Substitutions in a minibinder directed at a PilZ domain

The surface covered by this binder lay across several β-strands of a PilZ domain-containing protein. It combined exposed hydrophobic side chains with an aspartate-rich stretch along one edge. The binder, a helical protein of 82 residues, met it mainly through its first two helices. All structures and binding outcomes described here were computed, and none came from an experiment.

Target sequence: MSKHKERRYYPRTKVKLPVVRMAGDDLVDGEIEDLSLGGAFIRCSAMPNGKDNFHMVISARGRLISITGEMAWKDVHKFNNKATFRGMGVRFSQILLGDRQFLRDVIAEHHKNKFIAWLPGRRKAHPKD

Starting binder sequence: NSISFIELAQEVLNSLFNTFGLSDSDIRKAVRIFKVAQKIKKEDGNLEKLEKKVREKLPDSSEETIEKAIEVLKEFLEKLKQ

At the outset, the binder's first helix reached target M22, H55, L27, L64 and S66, while its second ran from target P18 and V20 to the acidic D25, D26 and D29. Each trial was compared with the parent sequence, the best design up to that point, and a variant replaced the parent only if it improved on it.

In the first trial, the predicted effect of F17Y+K42L on binding was neutral. Y17 kept the phenylalanine's contacts with target G62 and L64 and added hydrogen bonds to target S59 and the R63 backbone. L42 gave up a marginal contact with target D25. The new bonds brought no net gain, perhaps because polar groups must shed water to form them, and the parent was retained.

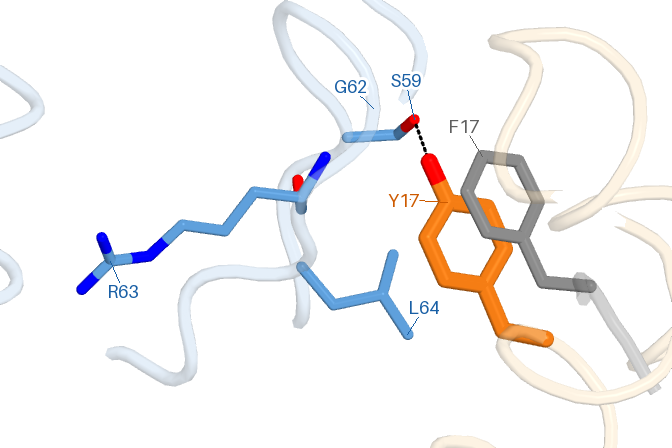
F17Y beside target S59, G62, R63 and L64, with the old side chain gray, the new one orange and target residues blue. Throughout, dashed lines are the polar contacts of just the one model drawn; the discussion ignores those that don't recur across predictions.

Introduced into the binder, Q10T+I27H gave a lower predicted affinity. Q10 had hydrogen-bonded to target S66, and I27 had rested among target P18, V20, S59 and L64. The variant could not be placed reliably, but a polar histidine plausibly suited that largely hydrophobic patch poorly.

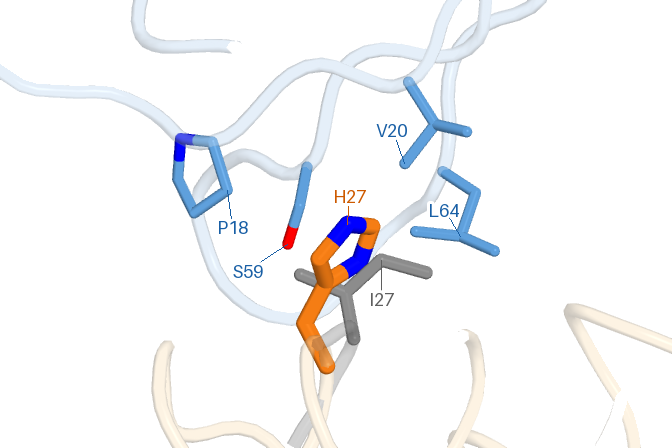
I27H with target P18, V20, S59 and L64, the variant laid onto the parent's pose.

The D24W+Q38R trial amounted to a downgrade in predicted binding. In the parent, D24 touched target P18 and hydrogen-bonded to S59, while Q38 bonded to the backbone of target D25. Both replacements were bulkier and may have been hard to accommodate, although the variant's position was too uncertain to tell.

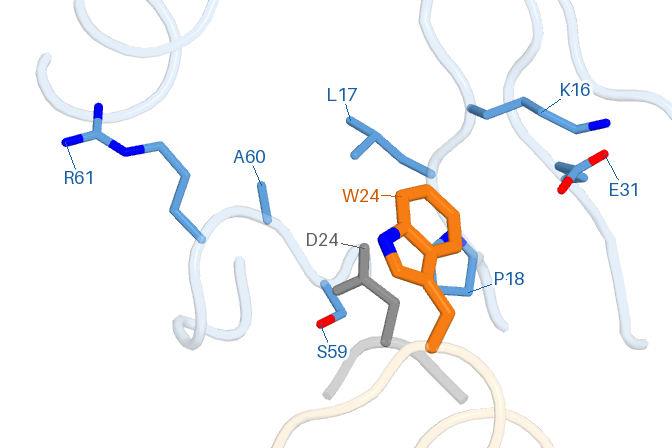
D24W near target P18, S59, A60 and R61.

Introducing L13M+D24L+I27V+R28K left the predicted affinity about the same. The binder shifted, and M13 met target V57 instead of L27. L24 lost the hydrogen bond to target S59 but lay against P18, V20 and D29, and the smaller V27 still reached target V20 and L64. K28 preserved the salt bridge to target D29. Keeping hydrophobic groups at 13 and 27 and a positive charge at 28 may explain the tolerance. The parent stayed in place.

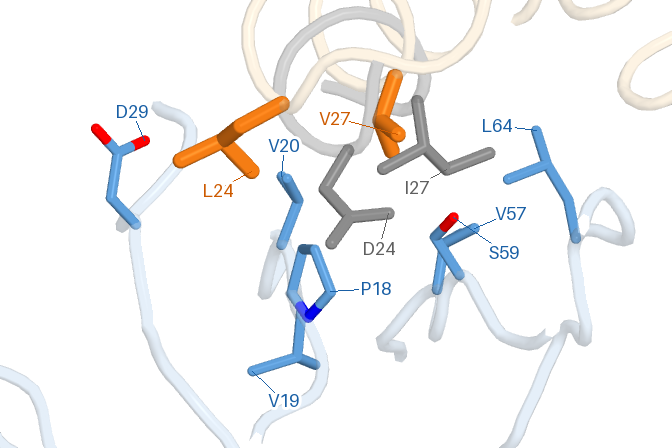
D24L and I27V with target P18, V20, D29 and L64, the old binder laid onto the new pose.

The effect of N14K+V31I+F34Y+K35R on predicted binding was strongly detrimental. N14 had touched target L64, binder V31, F34 and K35 had all gathered around target L27, and K35 had also paired with target D26. Enlarging three neighbors at once may have crowded this region, but no dependable bound structure emerged to test the idea.

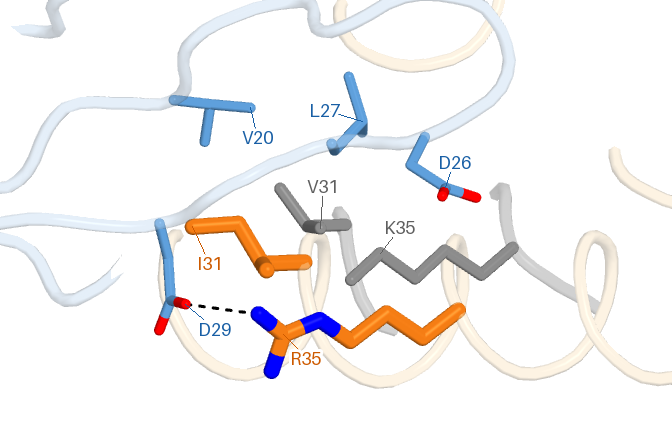
V31I and K35R near target V20, D26, L27 and D29.

With L13V+F17M+L22K+I27T, the computed affinity was severely compromised. The original L13, F17 and I27 had together covered hydrophobic target residues including V20, L27 and L64, while binder L22 only grazed target G62. The new binding mode was unresolved. Smaller side chains at 13 and 17, with a polar threonine at 27, probably offered too little nonpolar surface.

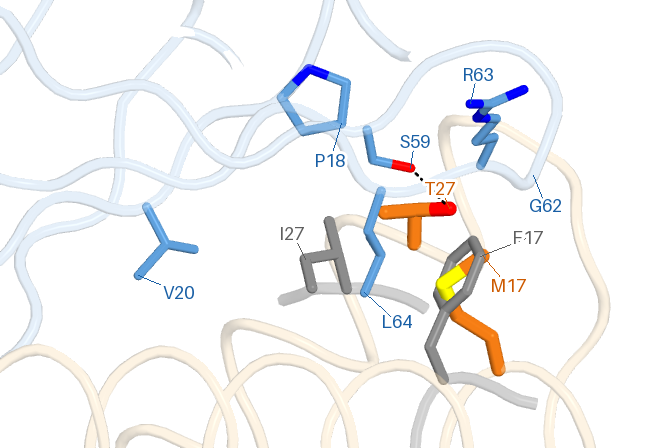
I27T and F17M with target P18, V20, G62 and L64.

The F34L+Q38I trial was an upgrade to predicted binding. L34 kept the contact with target L27, and I38 joined it there, giving up the glutamine's hydrogen bond to the target D25 backbone. Binder F5 gained contact with target G24, and binder K35 switched its salt bridge from target D26 to D29. The two branched side chains probably shielded the target leucine well, and this variant became the parent sequence.

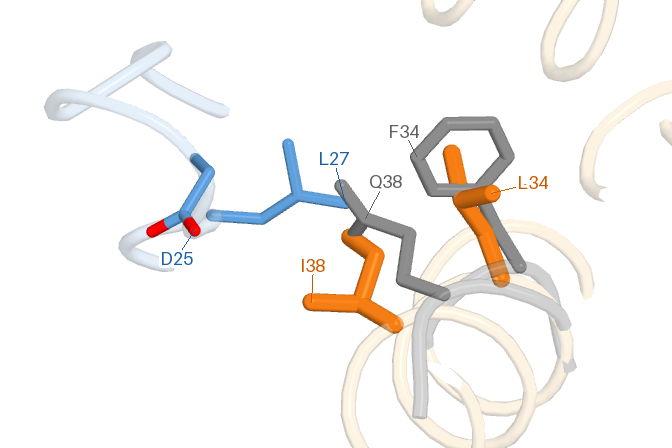
Q38I and F34L beside target D25 and L27.

Introducing F5Y+I38A sharply decreased the predicted affinity. F5 had lain against target G24 and D25, whereas Y5 retained only D25. A38 was too short to reach target L27, and the parent's salt bridges from binder R28 to target D29 and from binder K42 to target D25 were lost, with R28 turning to target E31. Uncovering the target leucine was a likely cost, though the two substitutions were not tested separately.

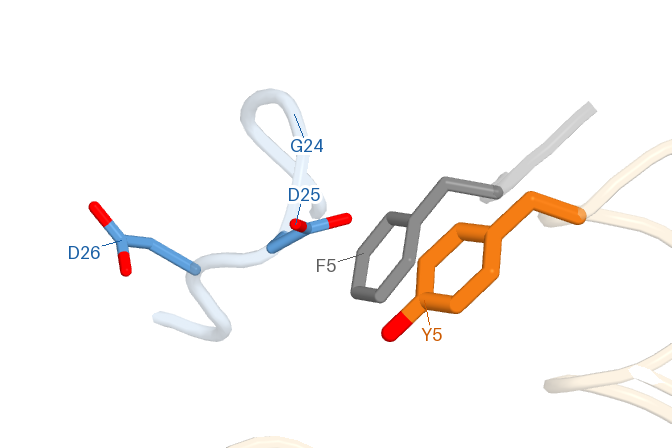
F5Y near target G24, D25 and D26.

The modelled effect of A9W+N14V+R28L+K42W was highly detrimental. Where A9 had touched only target M22, W9 spread over V20, M22, L27, H55 and V57, and V14 sat more firmly against target L64. However, L28 lost the arginine's salt bridge to target D29 and its hydrogen bonds to the V19 and G30 backbone. W42 lost the salt bridge to target D25, and binder F5 left G24 and D25. The added hydrophobic contact apparently could not make up for these losses.

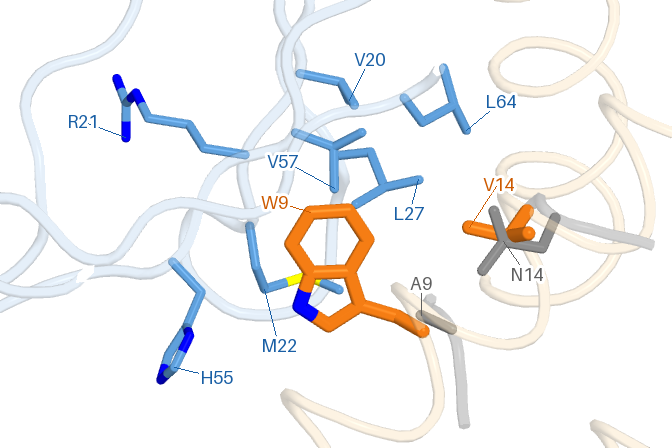
A9W and N14V with target V20, M22, L27, H55, V57 and L64.

Once L22G+L80R was introduced, the predicted affinity improved. L80, on the fourth helix, had made no lasting contact, but R80 formed a salt bridge with target D25 as binder K42 relinquished its own. Binder K35 also lost its pairing with target D29. G22, like the leucine before it, only brushed target G62, yet nearby binder D24 gained a hydrogen bond to the target A60 backbone. The new charge, a more flexible loop or both could have helped, and the pair was carried forward.

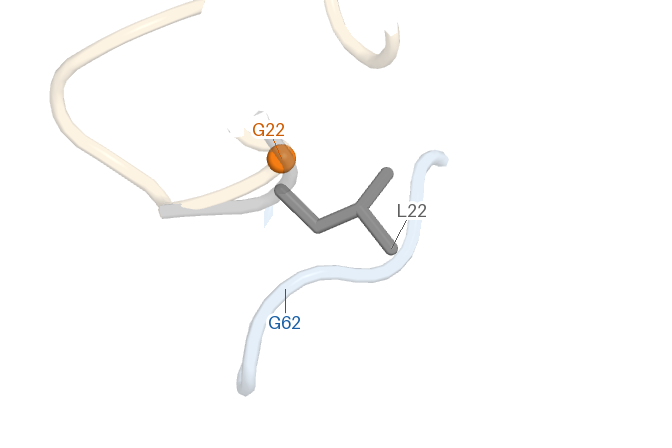
L22G next to target G62.

The Q10M+L13S trial represented a major downgrade in predicted binding. Both original residues had made only light contacts, including with target M22. M10 now reached target L64, I65, S66 and L96, while S13 merely skimmed L64. The binder shifted, taking its A9 off target M22 and its F5 off target G24 and D25. These changes suggested that the first helix had been unseated, either by the methionine's new partners or by the loss of hydrophobic bulk at 13.

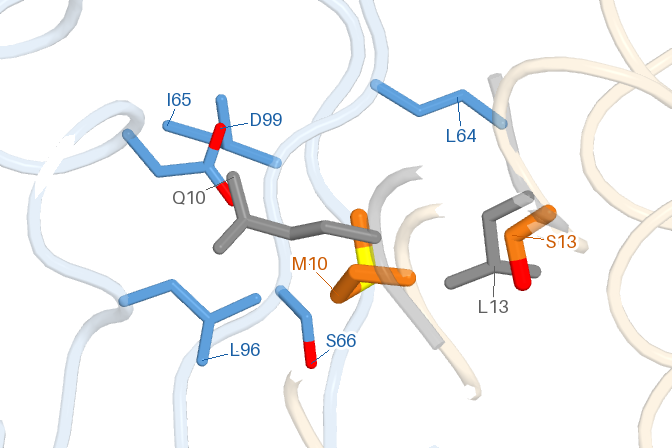
Q10M and L13S with target L64, I65, S66 and L96, the old binder laid onto the new pose.

Introducing F5R+N14V decreased the expected affinity. R5 formed a salt bridge with target D25, in place of the phenyl ring's broad contact with G24, D25 and D26. V14 settled against target L64, but binder A9 lost target M22. Even beside an acidic loop, a complementary charge seemed a poor exchange for the ring.

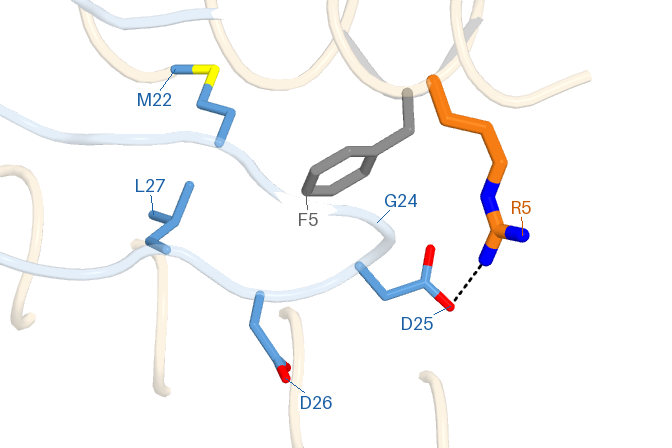
F5R near target M22, G24, D25 and D26.

The effect of D24E+L34P on computed binding was very unfavorable. D24 had hydrogen-bonded to target S59 and the backbone of A60, R61 and G62, whereas E24 kept only a contact with target P18. P34 lost target L27, and the binder adopted a different pose. A proline within a helix removes a backbone hydrogen bond, so distortion of the second helix was a plausible cause, alongside the lost bonds at 24.

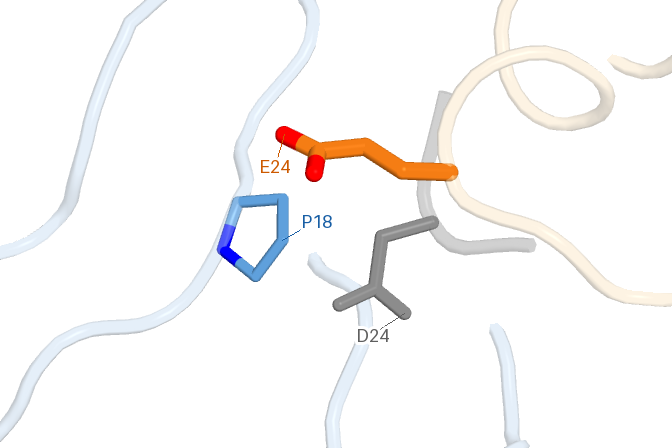
D24E beside target P18, the old binder laid onto the new pose.

Placed in the binder, R28L+R80A gave a much weaker predicted affinity. L28 lost the links to target D29 and the V19 and G30 backbone, leaving only a glancing contact with P18. A80 could not pair with target D25, although binder K42 resumed that role. With R28L now present in two large declines, and lysine tolerated earlier, a positive charge at 28 appeared valuable.

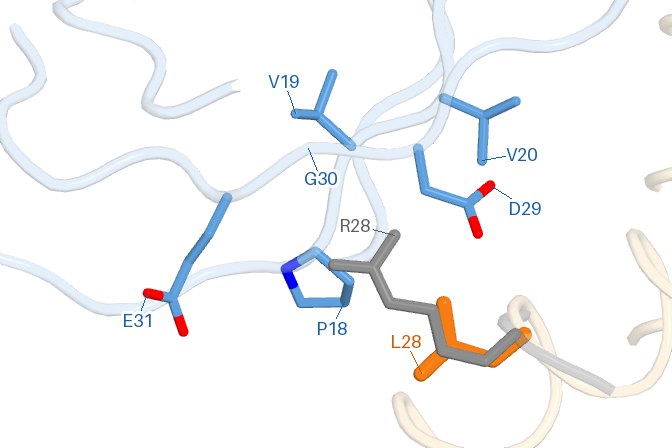
R28L with target P18, V19, D29 and G30.

The I6P+Q10T+I27F+I33A trial counted as an upgrade in modelled binding. I27 had touched target P18, S59 and L64, and F27 extended this footprint to V19, V20 and V57. P6 kept the contact with target H55, T10 remained peripheral, and position 33 stayed out of the interface. Binder F5 gained target M22, N14 gained L64 and F17 gained R63, while binder D24 lost its bond to the target A60 backbone. The ring's coverage was the most visible change, but the gain belonged to the set, which became the new parent sequence.

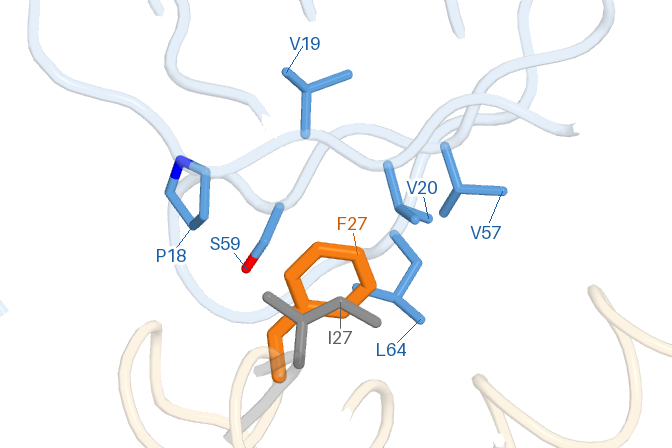
I27F among target P18, V19, V20, V57, S59 and L64.

Introducing F5E+S25G lowered the predicted affinity. F5 had covered target M22, D25 and L27, whereas E5 made no persistent contact, and binder R80 lost its salt bridge to target D25. The glutamate was probably repelled by the acidic loop. Binder position 25 touched the target in neither form, although glycine may have loosened its helix.

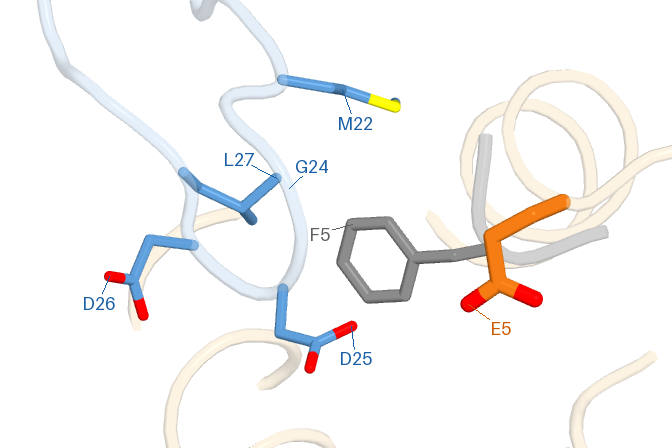
F5E near target M22, D25, D26 and L27.

The predicted effect of L13A+F17Y+S25H+F27Y was markedly detrimental. A13 lost the leucine's light contacts with target V20, M22, V57 and L64. Y17 lost target R63, Y27 lost target V19, and H25 stayed clear of the interface. These modest changes did not fully explain the decline. Since F17Y had been tolerated before, a gap at 13 or a hydroxyl in the hydrophobic patch at 27 seemed likelier causes.

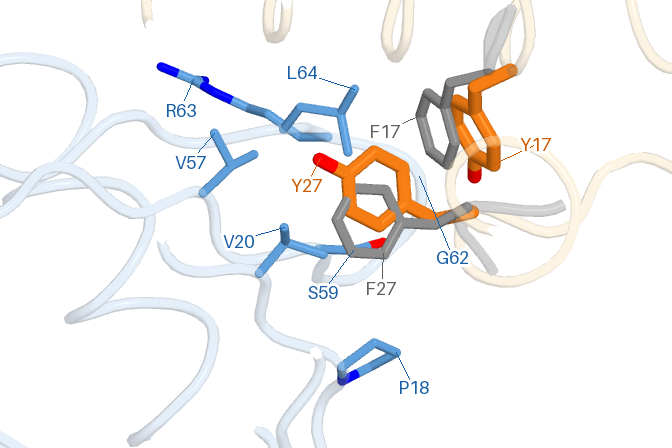
F27Y and F17Y with target P18, V20, V57, G62 and L64.

With N14V+F27I in the binder, the predicted affinity was roughly conserved. V14 touched target L64 as the asparagine had. I27 gave up target V19, V20 and V57, while binder D24 regained its bond to the target A60 backbone. Phenylalanine at 27 thus appeared dispensable, at least alongside V14, and the parent was kept.

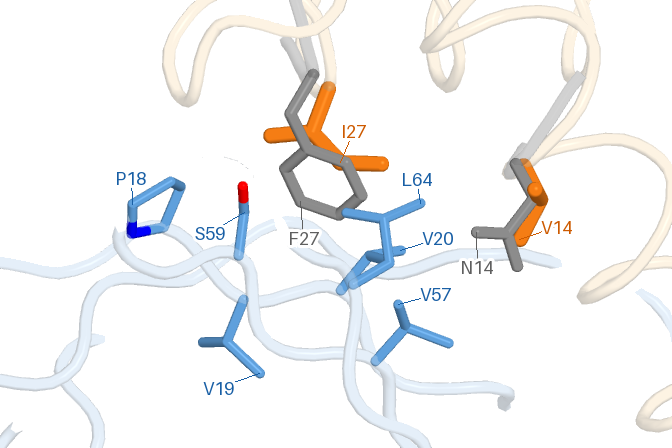
F27I and N14V with target P18, V20, V57, S59 and L64.

The best design overall therefore carried I6P+Q10T+L22G+I27F+I33A+F34L+Q38I+L80R. It was predicted to bind far better than the starting sequence, with a confidently modelled interface.

Final binder sequence: NSISFPELATEVLNSLFNTFGGSDSDFRKAVRALKVAIKIKKEDGNLEKLEKKVREKLPDSSEETIEKAIEVLKEFLEKRKQ

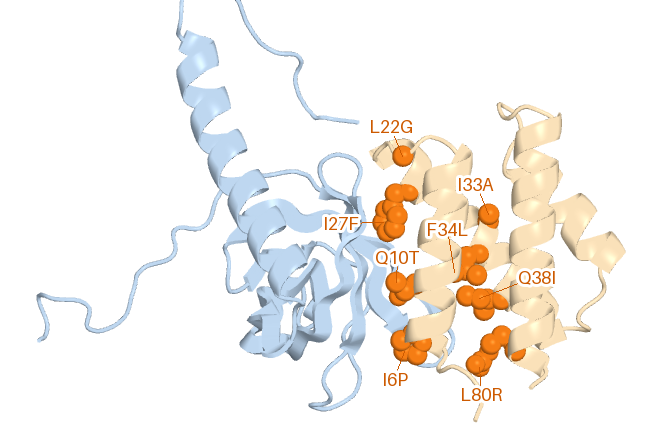
The final complex, with the target pale blue, the binder pale orange and side chains that differ from the start as orange spheres.

Because substitutions came in groups, the preferences of single positions remained inferences. The predictions favored a hydrophobic center, with phenylalanine or isoleucine at binder position 27 over target P18 and L64, and with binder V31, L34 and I38 covering target V20 and L27. In the first helix they favored phenylalanine at 5 against target M22 and the acidic loop, an aromatic ring at 17 near target G62 and L64, and leucine or methionine at 13. Around this center they favored positive charge at binder 28, near target D29, and at binder 80, opposite target D25, with K35 and K42 supplying further salt bridges. Aspartate suited binder position 24 beside target S59, although leucine was tolerated in a shifted pose.

The predictions disfavored variants with polar groups at binder position 27, a charge or hydroxyl at 5, smaller side chains at 13, alanine or arginine at 38, leucine at 28, or proline within the second helix. Above all, they favored keeping the target's exposed hydrophobic residues covered while pairing its acidic edge with basic side chains.